A tyrosine near the end of the target chain, on a strand, offers a binder both an aromatic ring and a stretch of backbone for hydrogen bonding. It belongs to an ArsR family transcriptional regulator, or possibly one domain of it, and our binder is a nanobody. Every structure here is a model, and every verdict on binding is a prediction from scoring that model's interface rather than a measurement.

Here is the target: MHKIEIVKKDGKKVTYDLTPSAKVAFEAEFKTGWRKRLGELQMESDLWWFAWRLEKDAGKTDLAFGDEYINQYSDVDLVYDSKNG

And here is the starting nanobody: QVQLVESGGGLVQAGGSLRLSCAASGSILGRYNIGWYRQAPGKQRDFLAVINLLFDTKYADSVKGRFTISRDNAKNTAYLQMNSLKVEDTAVYYCAAYRFLSRRPSYWGQGTQVTVSS

Modelled complex:
Amino acid sequence: MHKIEIVKKDGKKVTYDLTPSAKVAFEAEFKTGWRKRLGELQMESDLWWFAWRLEKDAGKTDLAFGDEYINQYSDVDLVYDSKNG
Amino acid sequence: QVQLVESGGGLVQAGGSLRLSCAASGSILGRYNIGWYRQAPGKQRDFLAVINLLFDTKYADSVKGRFTISRDNAKNTAYLQMNSLKVEDTAVYYCAAYRFLSRRPSYWGQGTQVTVSS
Repeated sequence: MHKIEIVKKDGKKVTYDLTPSAKVAFEAEFKTGWRKRLGELQMESDLWWFAWRLEKDAGKTDLAFGDEYINQYSDVDLVYDSKNG
Repeated sequence: QVQLVESGGGLVQAGGSLRLSCAASGSILGRYNIGWYRQAPGKQRDFLAVINLLFDTKYADSVKGRFTISRDNAKNTAYLQMNSLKVEDTAVYYCAAYRFLSRRPSYWGQGTQVTVSS
């Protein structure tokens, strides 16, 4: 399954499953298929949007999406865990 | 450190087919886009195909319709199916890996020779 990996400023990593709820919310926000947009454009801002939404859904942030949220971290990445999928 | 090993190269007659494999070390293919490139003697290394983490694919015009890239993340392996081979396909074939957001390969295999005879 696809996951979002965020890297904290101390180098430690946090990983979130790319949930159905986050995918649907992304499609509502950007008015296009999440797989099509992310796969074709490979935009860093889309990965940050998913990271933010997943953390919002998990109760880990009250911040709006934007620089204040993103600047808490040093990096974001897309990963695929084939162990379960 | 990513280690990539190509296999499946060899001698084949024009019109024939080969399937190349690219095996990655550990379970790390799930972090990378995978590309195939080739280099004939005295020429630049040419892009052939890429498959990203969302399984989107892109092909160079010279191989579109003849070559098919795929990946099996459970086997930690990527493949290049090469059909309707031509003498001009003779080259060393390399697989390459790069992060989802990256536009350029970060890691390369050692290469496998493909020789197409007439």

We number each chain sequentially, without an antibody scheme. That tyrosine is the target's Y80, on the strand that also carries D75 through V79. The site also takes in the target's H2 and E5, helical residues from W34 to L47, and the loop residue Q42. All three of the nanobody's CDR loops reach it. Each step alters the running best and is judged against it.

We begin in CDR2 with F to W at position 55, which is predicted to be advantageous. The phenylalanine only grazes the target's R35, whereas the tryptophan lies against Y80. Its larger ring probably buries aromatic surface that was going unused. W55 is carried forward.

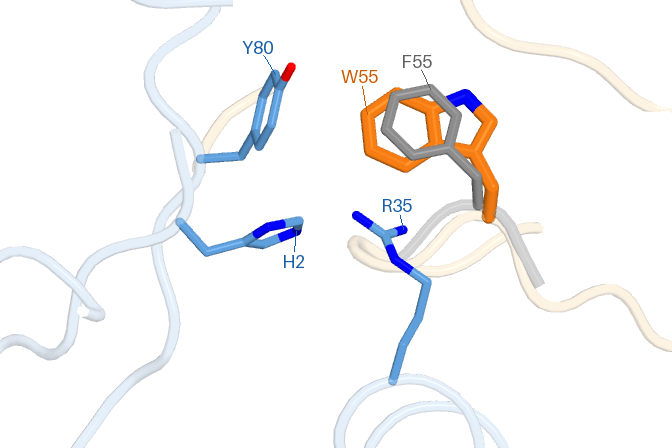
F to W at position 55, near H2, R35 and Y80, with the old side chain gray, the new one orange and target residues blue. Dashes in these pictures mark polar contacts in a single prediction; the text follows the consensus of the predictions, so the two can differ.

Next door, we try L to Y at position 54, and the modelled interaction gets much weaker. The leucine nestles among the target's H2, W34, R35, L38, G39 and L78. With tyrosine, no reliable binding arrangement emerges, which suggests that this pocket cannot take a long, rigid ring. Leucine stays.

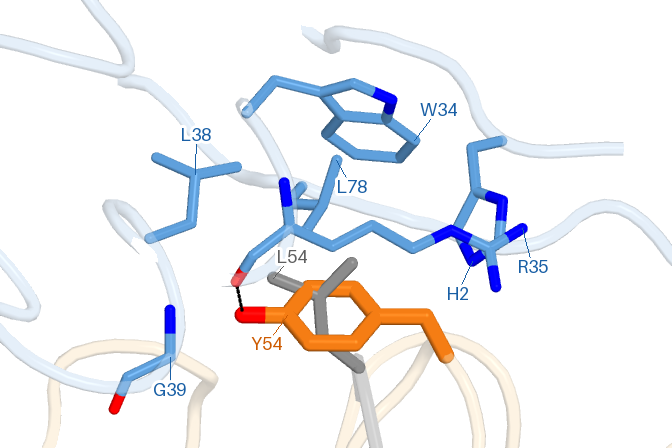
L to Y at position 54, with target H2, W34, R35, L38, G39 and L78.

In CDR3, L to R at position 101 is inferior by the score. Leucine rests on the target's E44 and L47. Arginine keeps E44 and adds salt bridges to D75 and D77 and a hydrogen bond to the V76 backbone, but leaves L47. The new polar contacts may not repay the cost of shedding water and losing hydrophobic contact, and we set the change aside.

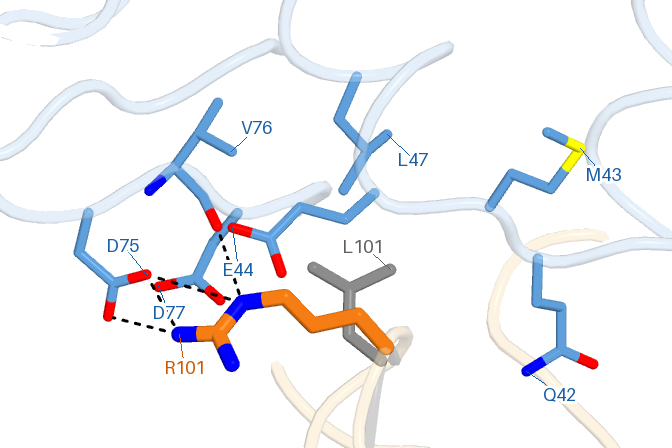
L to R at position 101, with target E44, L47, D75, V76 and D77.

Back in CDR2, N to Y at position 52 is predicted to be severely damaging. Asparagine hydrogen-bonds to the target's Q42 and the backbone of G39, while tyrosine merely brushes Q42. The binder's L54 and D56 also lose contact with G39, so the ring seems to push the loop off the helix. We keep asparagine.

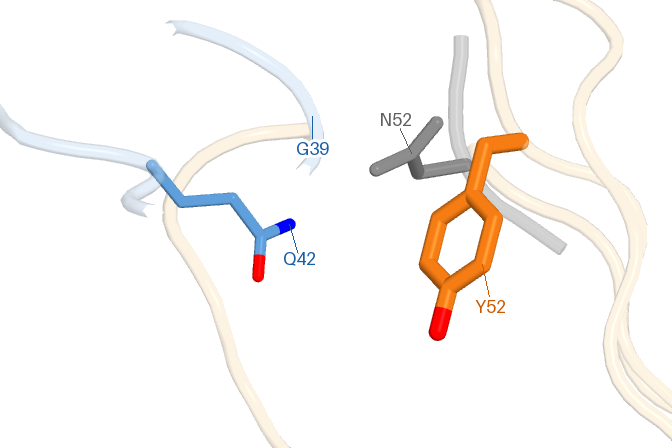
N to Y at position 52, beside target G39 and Q42.

Now we combine L to I at position 54, D to W at position 56 and L to N at position 101. This design is predicted to bind far more weakly and is dropped. Isoleucine loses the target's L78, tryptophan gains K36, and asparagine hydrogen-bonds to E44 but gives up L47. Lost hydrophobic contact is a plausible cause, though we cannot single out one change.

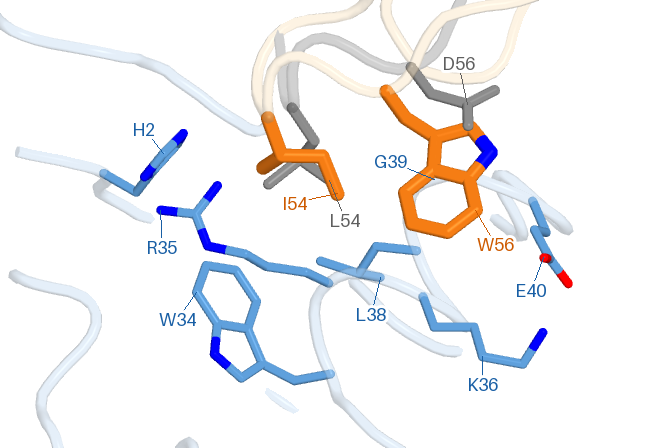
L to I at position 54 and D to W at position 56, with target H2, W34, R35, K36, L38, G39 and E40.

With L to V at position 54, the modelled interaction gets weaker. Valine reaches only the target's H2 and L38, and the binder's N52 loses its hold on Q42. The shorter side chain appears to underfill the pocket and unsettle its neighbours, so the running best stands.

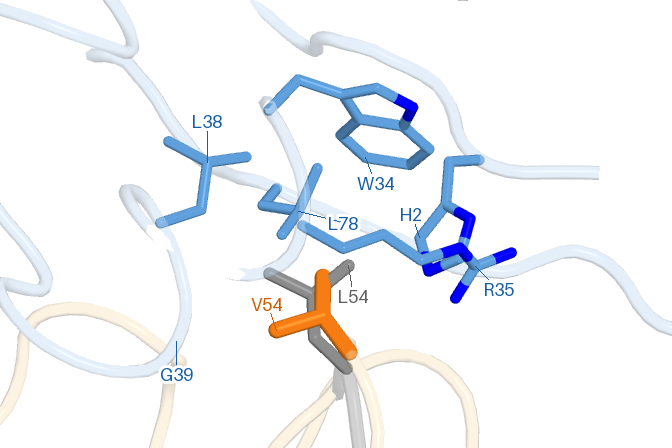
L to V at position 54, among target H2, W34, R35, L38, G39 and L78.

Further along CDR2 comes D to F at position 56, predicted to bind more tightly. Aspartate puts a negative charge close to the target's E40. Phenylalanine removes it, keeps contact with G39 and E40, and extends over R35 and K36, whose long carbon chains can support a ring. Both relief of repulsion and broader contact probably contribute. F56 joins the running best.

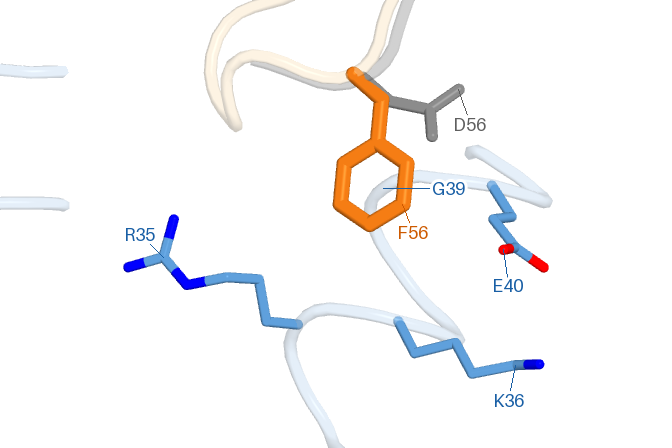
D to F at position 56, against target R35, K36, G39 and E40.

The next step brings G to P at position 30 in CDR1, F to Y at position 56 and F to Y at position 100 in CDR3. Together they are predicted to be damaging. Proline keeps the backbone hydrogen bond to the target's Y80, and both tyrosines keep the old contacts, with Y100 adding a bond to the L38 backbone. Elsewhere, the binder's L54 loses L78 and its framework N73 loses Y80. The contacts identify no clear culprit, and none of these changes is kept.

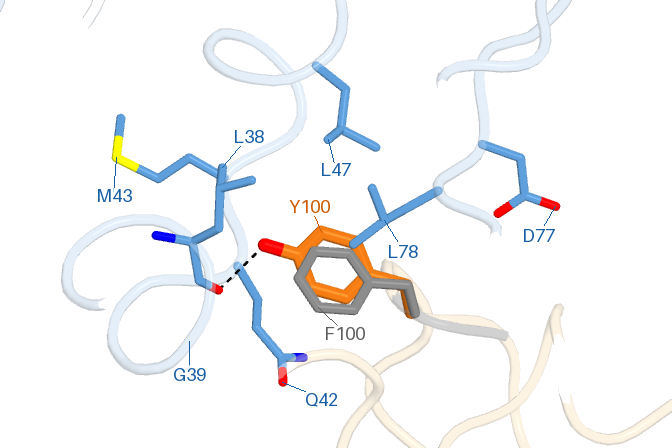
F to Y at position 100, with target L38, Q42, L47 and L78.

G to S at position 30 is predicted to be tolerated, scoring about the same. The hydrogen bond to the target's Y80 runs from backbone to backbone, so serine makes it just as glycine does. The running best keeps glycine.

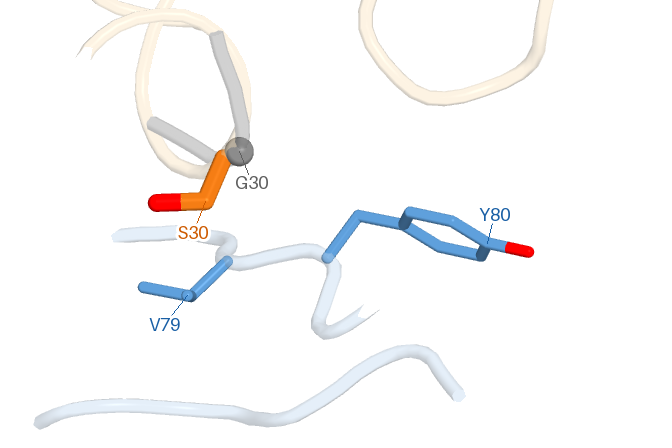
G to S at position 30, beside target V79 and Y80.

In CDR3, R to T at position 103 leaves the modelled interaction essentially unchanged. Neither residue touches the target consistently, which probably explains the indifference. Arginine remains.

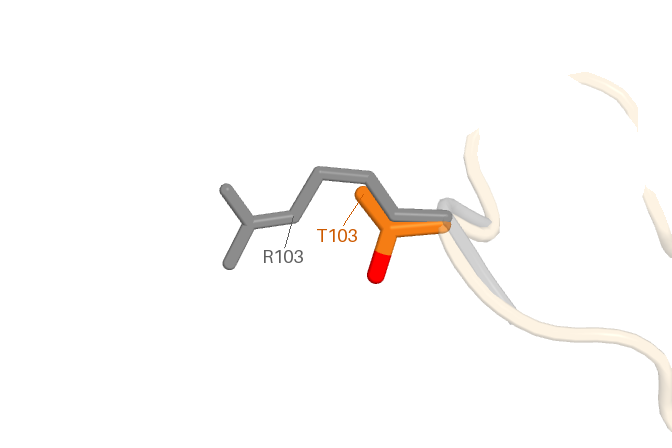
R to T at position 103, with no target residue close enough to be drawn.

L to Y at position 53, in CDR2, is far inferior by the score. Leucine leans on the target's L78 while its backbone hydrogen-bonds to H2. With tyrosine the model finds no dependable placement for the binder, perhaps because the ring does not fit against the strand. We discard it.

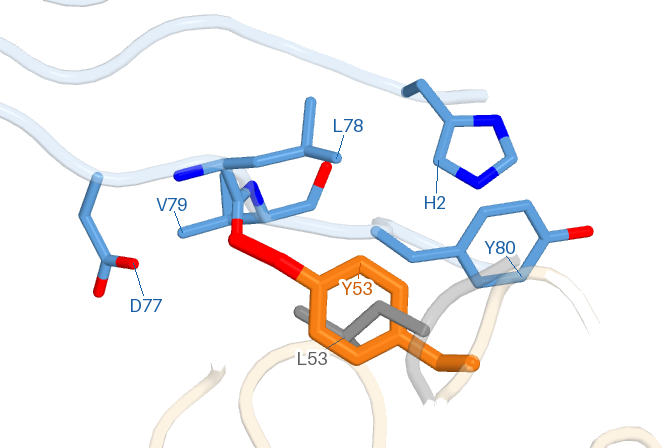
L to Y at position 53, with target H2, D77, L78, V79 and Y80.

Then we take N to G at position 52, L to V at position 54 and L to Y at position 101, and predicted binding becomes much weaker. Glycine loses asparagine's hydrogen bonds, valine touches only the target's R35 and L38, and the binder's F56 comes away from R35 and K36. Tyrosine keeps E44 and L47 and bonds to D75 and the V76 backbone, but this apparently cannot offset the loosening of CDR2. The set is dropped.

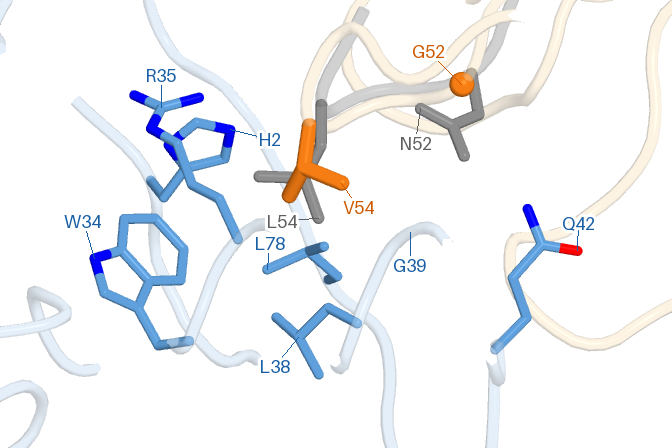
L to V at position 54 and N to G at position 52, with target H2, W34, R35, L38, G39, Q42 and L78.

L to F at position 101 comes out about level by the score. The ring covers the target's E44 and L47, as leucine does. The binder's R99 gains bonds to D75 and the V76 backbone, while L54 loses L78. There seems to be room for a ring without a net benefit, so we stay with leucine.

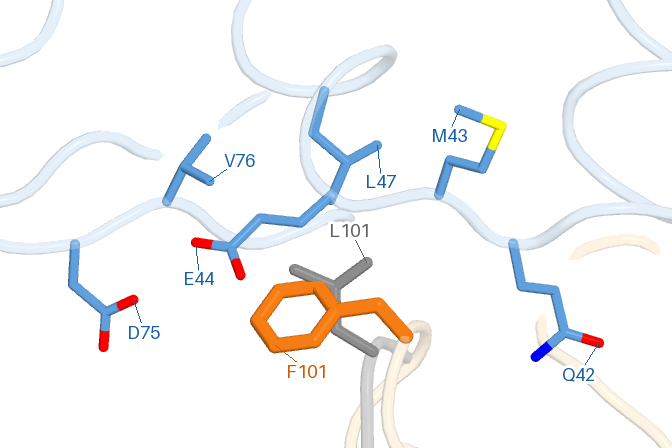
L to F at position 101, with target E44, L47, D75 and V76.

F to Y at position 100, now alone, is predicted to be tolerated. Both rings sit among the target's L38, Q42, L47 and L78. The hydroxyl offers a bond to the L38 backbone, but the binder's N52, L54 and N73 each lose some contact, perhaps cancelling the gain. So this change by itself does not account for the earlier setback that included it. Phenylalanine stays.

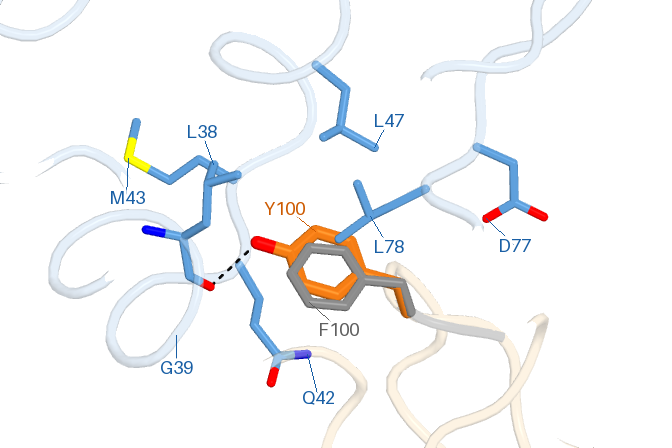
F to Y at position 100, among target L38, Q42, L47 and L78.

Now consider L to V at position 54, R to N at position 99 in CDR3 and L to K at position 101. The modelled interaction gets far weaker. Valine again reaches only the target's H2 and L38, and asparagine trades the D77 salt bridge for a hydrogen bond. Lysine keeps E44 and L47 and pairs with D75 and D77, yet does not rescue the design. Valine is already costly alone, but the others' shares are unknown. Nothing carries forward.

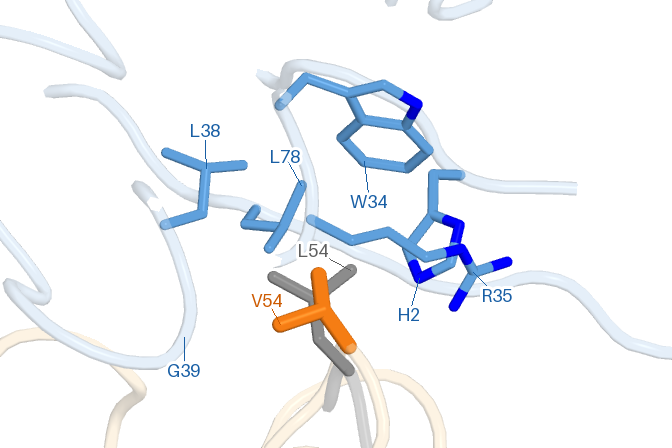
L to V at position 54, with target H2, W34, R35, L38, G39 and L78.

We next make G to S at position 30, Y to I at position 98 in CDR3 and L to H at position 101. The combination is superior by the score and becomes the running best. Serine keeps the backbone bond to the target's Y80, position 98 has no consistent contact before or after, and histidine keeps E44 and L47. The binder's R99 adds bonds to D75 and the V76 backbone, while N73 leaves Y80. Those same R99 bonds brought no net gain alongside F101, so the contacts do not fully explain this result, and no single change earns the credit.

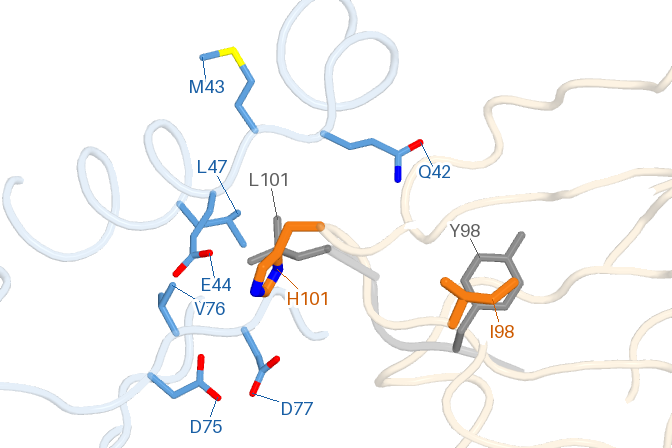
L to H at position 101 and Y to I at position 98, with target E44, L47, D75, V76 and D77.

S to E at position 30, L to K at position 53 and F to Y at position 56 are together predicted to be very damaging. Glutamate hydrogen-bonds to the target's S82 but approaches the like charge of D81. Lysine bonds to D77 and the L78 backbone, and tyrosine keeps the old ring's contacts. Meanwhile, the binder's R99 loses V76, F100 its backbone bond to Q42, and H101 its contact with L47. The new charges may displace CDR3, though the changes are not separated here. We leave them behind.

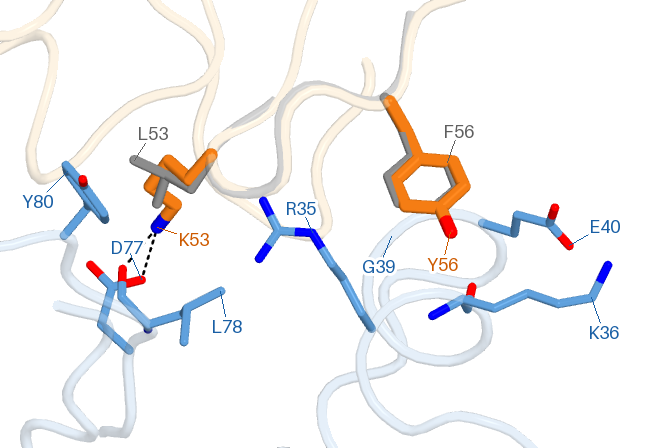
F to Y at position 56 and L to K at position 53, with target R35, K36, G39, E40, D77, L78 and Y80.

With R to L at position 99, the nanobody is predicted to bind more weakly. Arginine forms salt bridges with the target's D75 and D77 and bonds to the V76 backbone, whereas leucine only skims D77. The binder's H101 picks up V76, but the acidic pair is left without its positive partner, the likely cost. Arginine is retained.

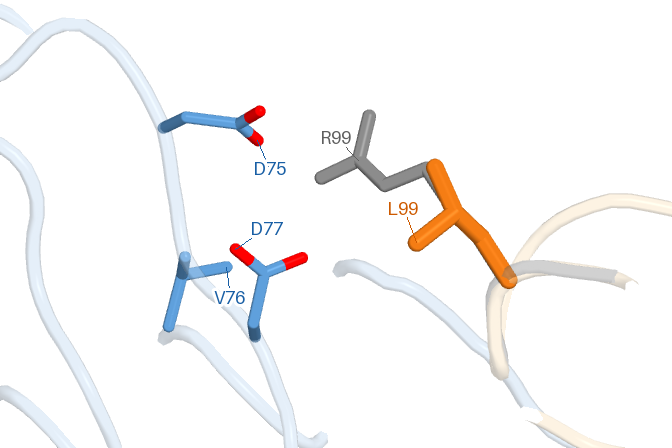
R to L at position 99, beside target D75, V76 and D77.

L to Q at position 54 is much inferior by the score. Glutamine keeps the target's R35, L38 and G39 but loses H2, W34 and L78. It hydrogen-bonds to Q42, while the binder's N52 and F100 lose their own bonds to that residue. A polar tip seems ill suited to this largely hydrophobic pocket, and leucine stays.

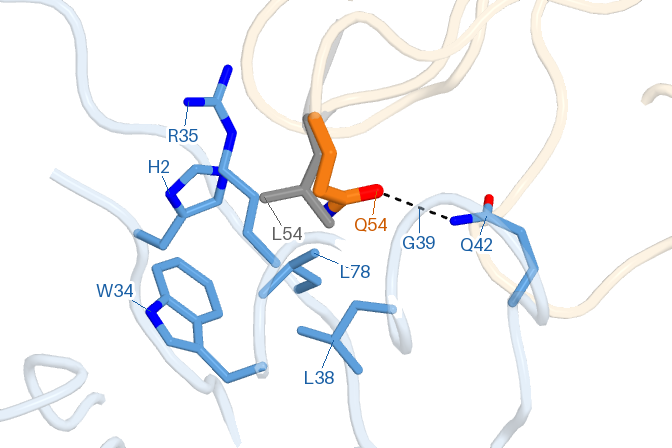
L to Q at position 54, with target H2, W34, R35, L38, G39, Q42 and L78.

That leaves the overall best design, with S30, W55, F56, I98 and H101. It is predicted to bind far more tightly than the start, and its interface is modelled with confidence.

Its sequence is: QVQLVESGGGLVQAGGSLRLSCAASGSILSRYNIGWYRQAPGKQRDFLAVINLLWFTKYADSVKGRFTISRDNAKNTAYLQMNSLKVEDTAVYYCAAIRFHSRRPSYWGQGTQVTVSS

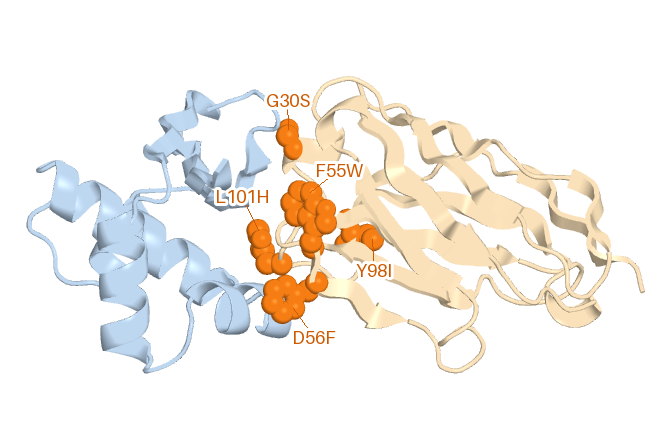
The final complex, with the target pale blue, the binder pale orange and side chains that differ from the start as orange spheres.

So what does this target want? The predictions favor a closely fitted CDR2. That means leucine at 54 in the pocket around the target's W34, L38 and L78, leucine at 53 against L78, and a compact asparagine at 52 bonding to G39 and Q42. Beside these, they favor aromatic surface, with tryptophan at 55 on Y80 and phenylalanine at 56 across the helix.

In CDR3, they favor arginine at 99 facing the target's D75 and D77, phenylalanine or tyrosine at 100, and a residue at 101 that covers E44 and L47, such as leucine, phenylalanine or histidine. In CDR1, glycine or serine at 30 serves for the backbone bond to Y80. The binder's R31 pairs with E5, though no step tests it.

The predictions argue against tyrosine at 52, 53 or 54, a shorter or polar side chain at 54, aspartate at 56 beside the target's E40, and arginine at 101. In these models, extra hydrogen bonds and salt bridges are a poor bargain when they cost a good hydrophobic fit.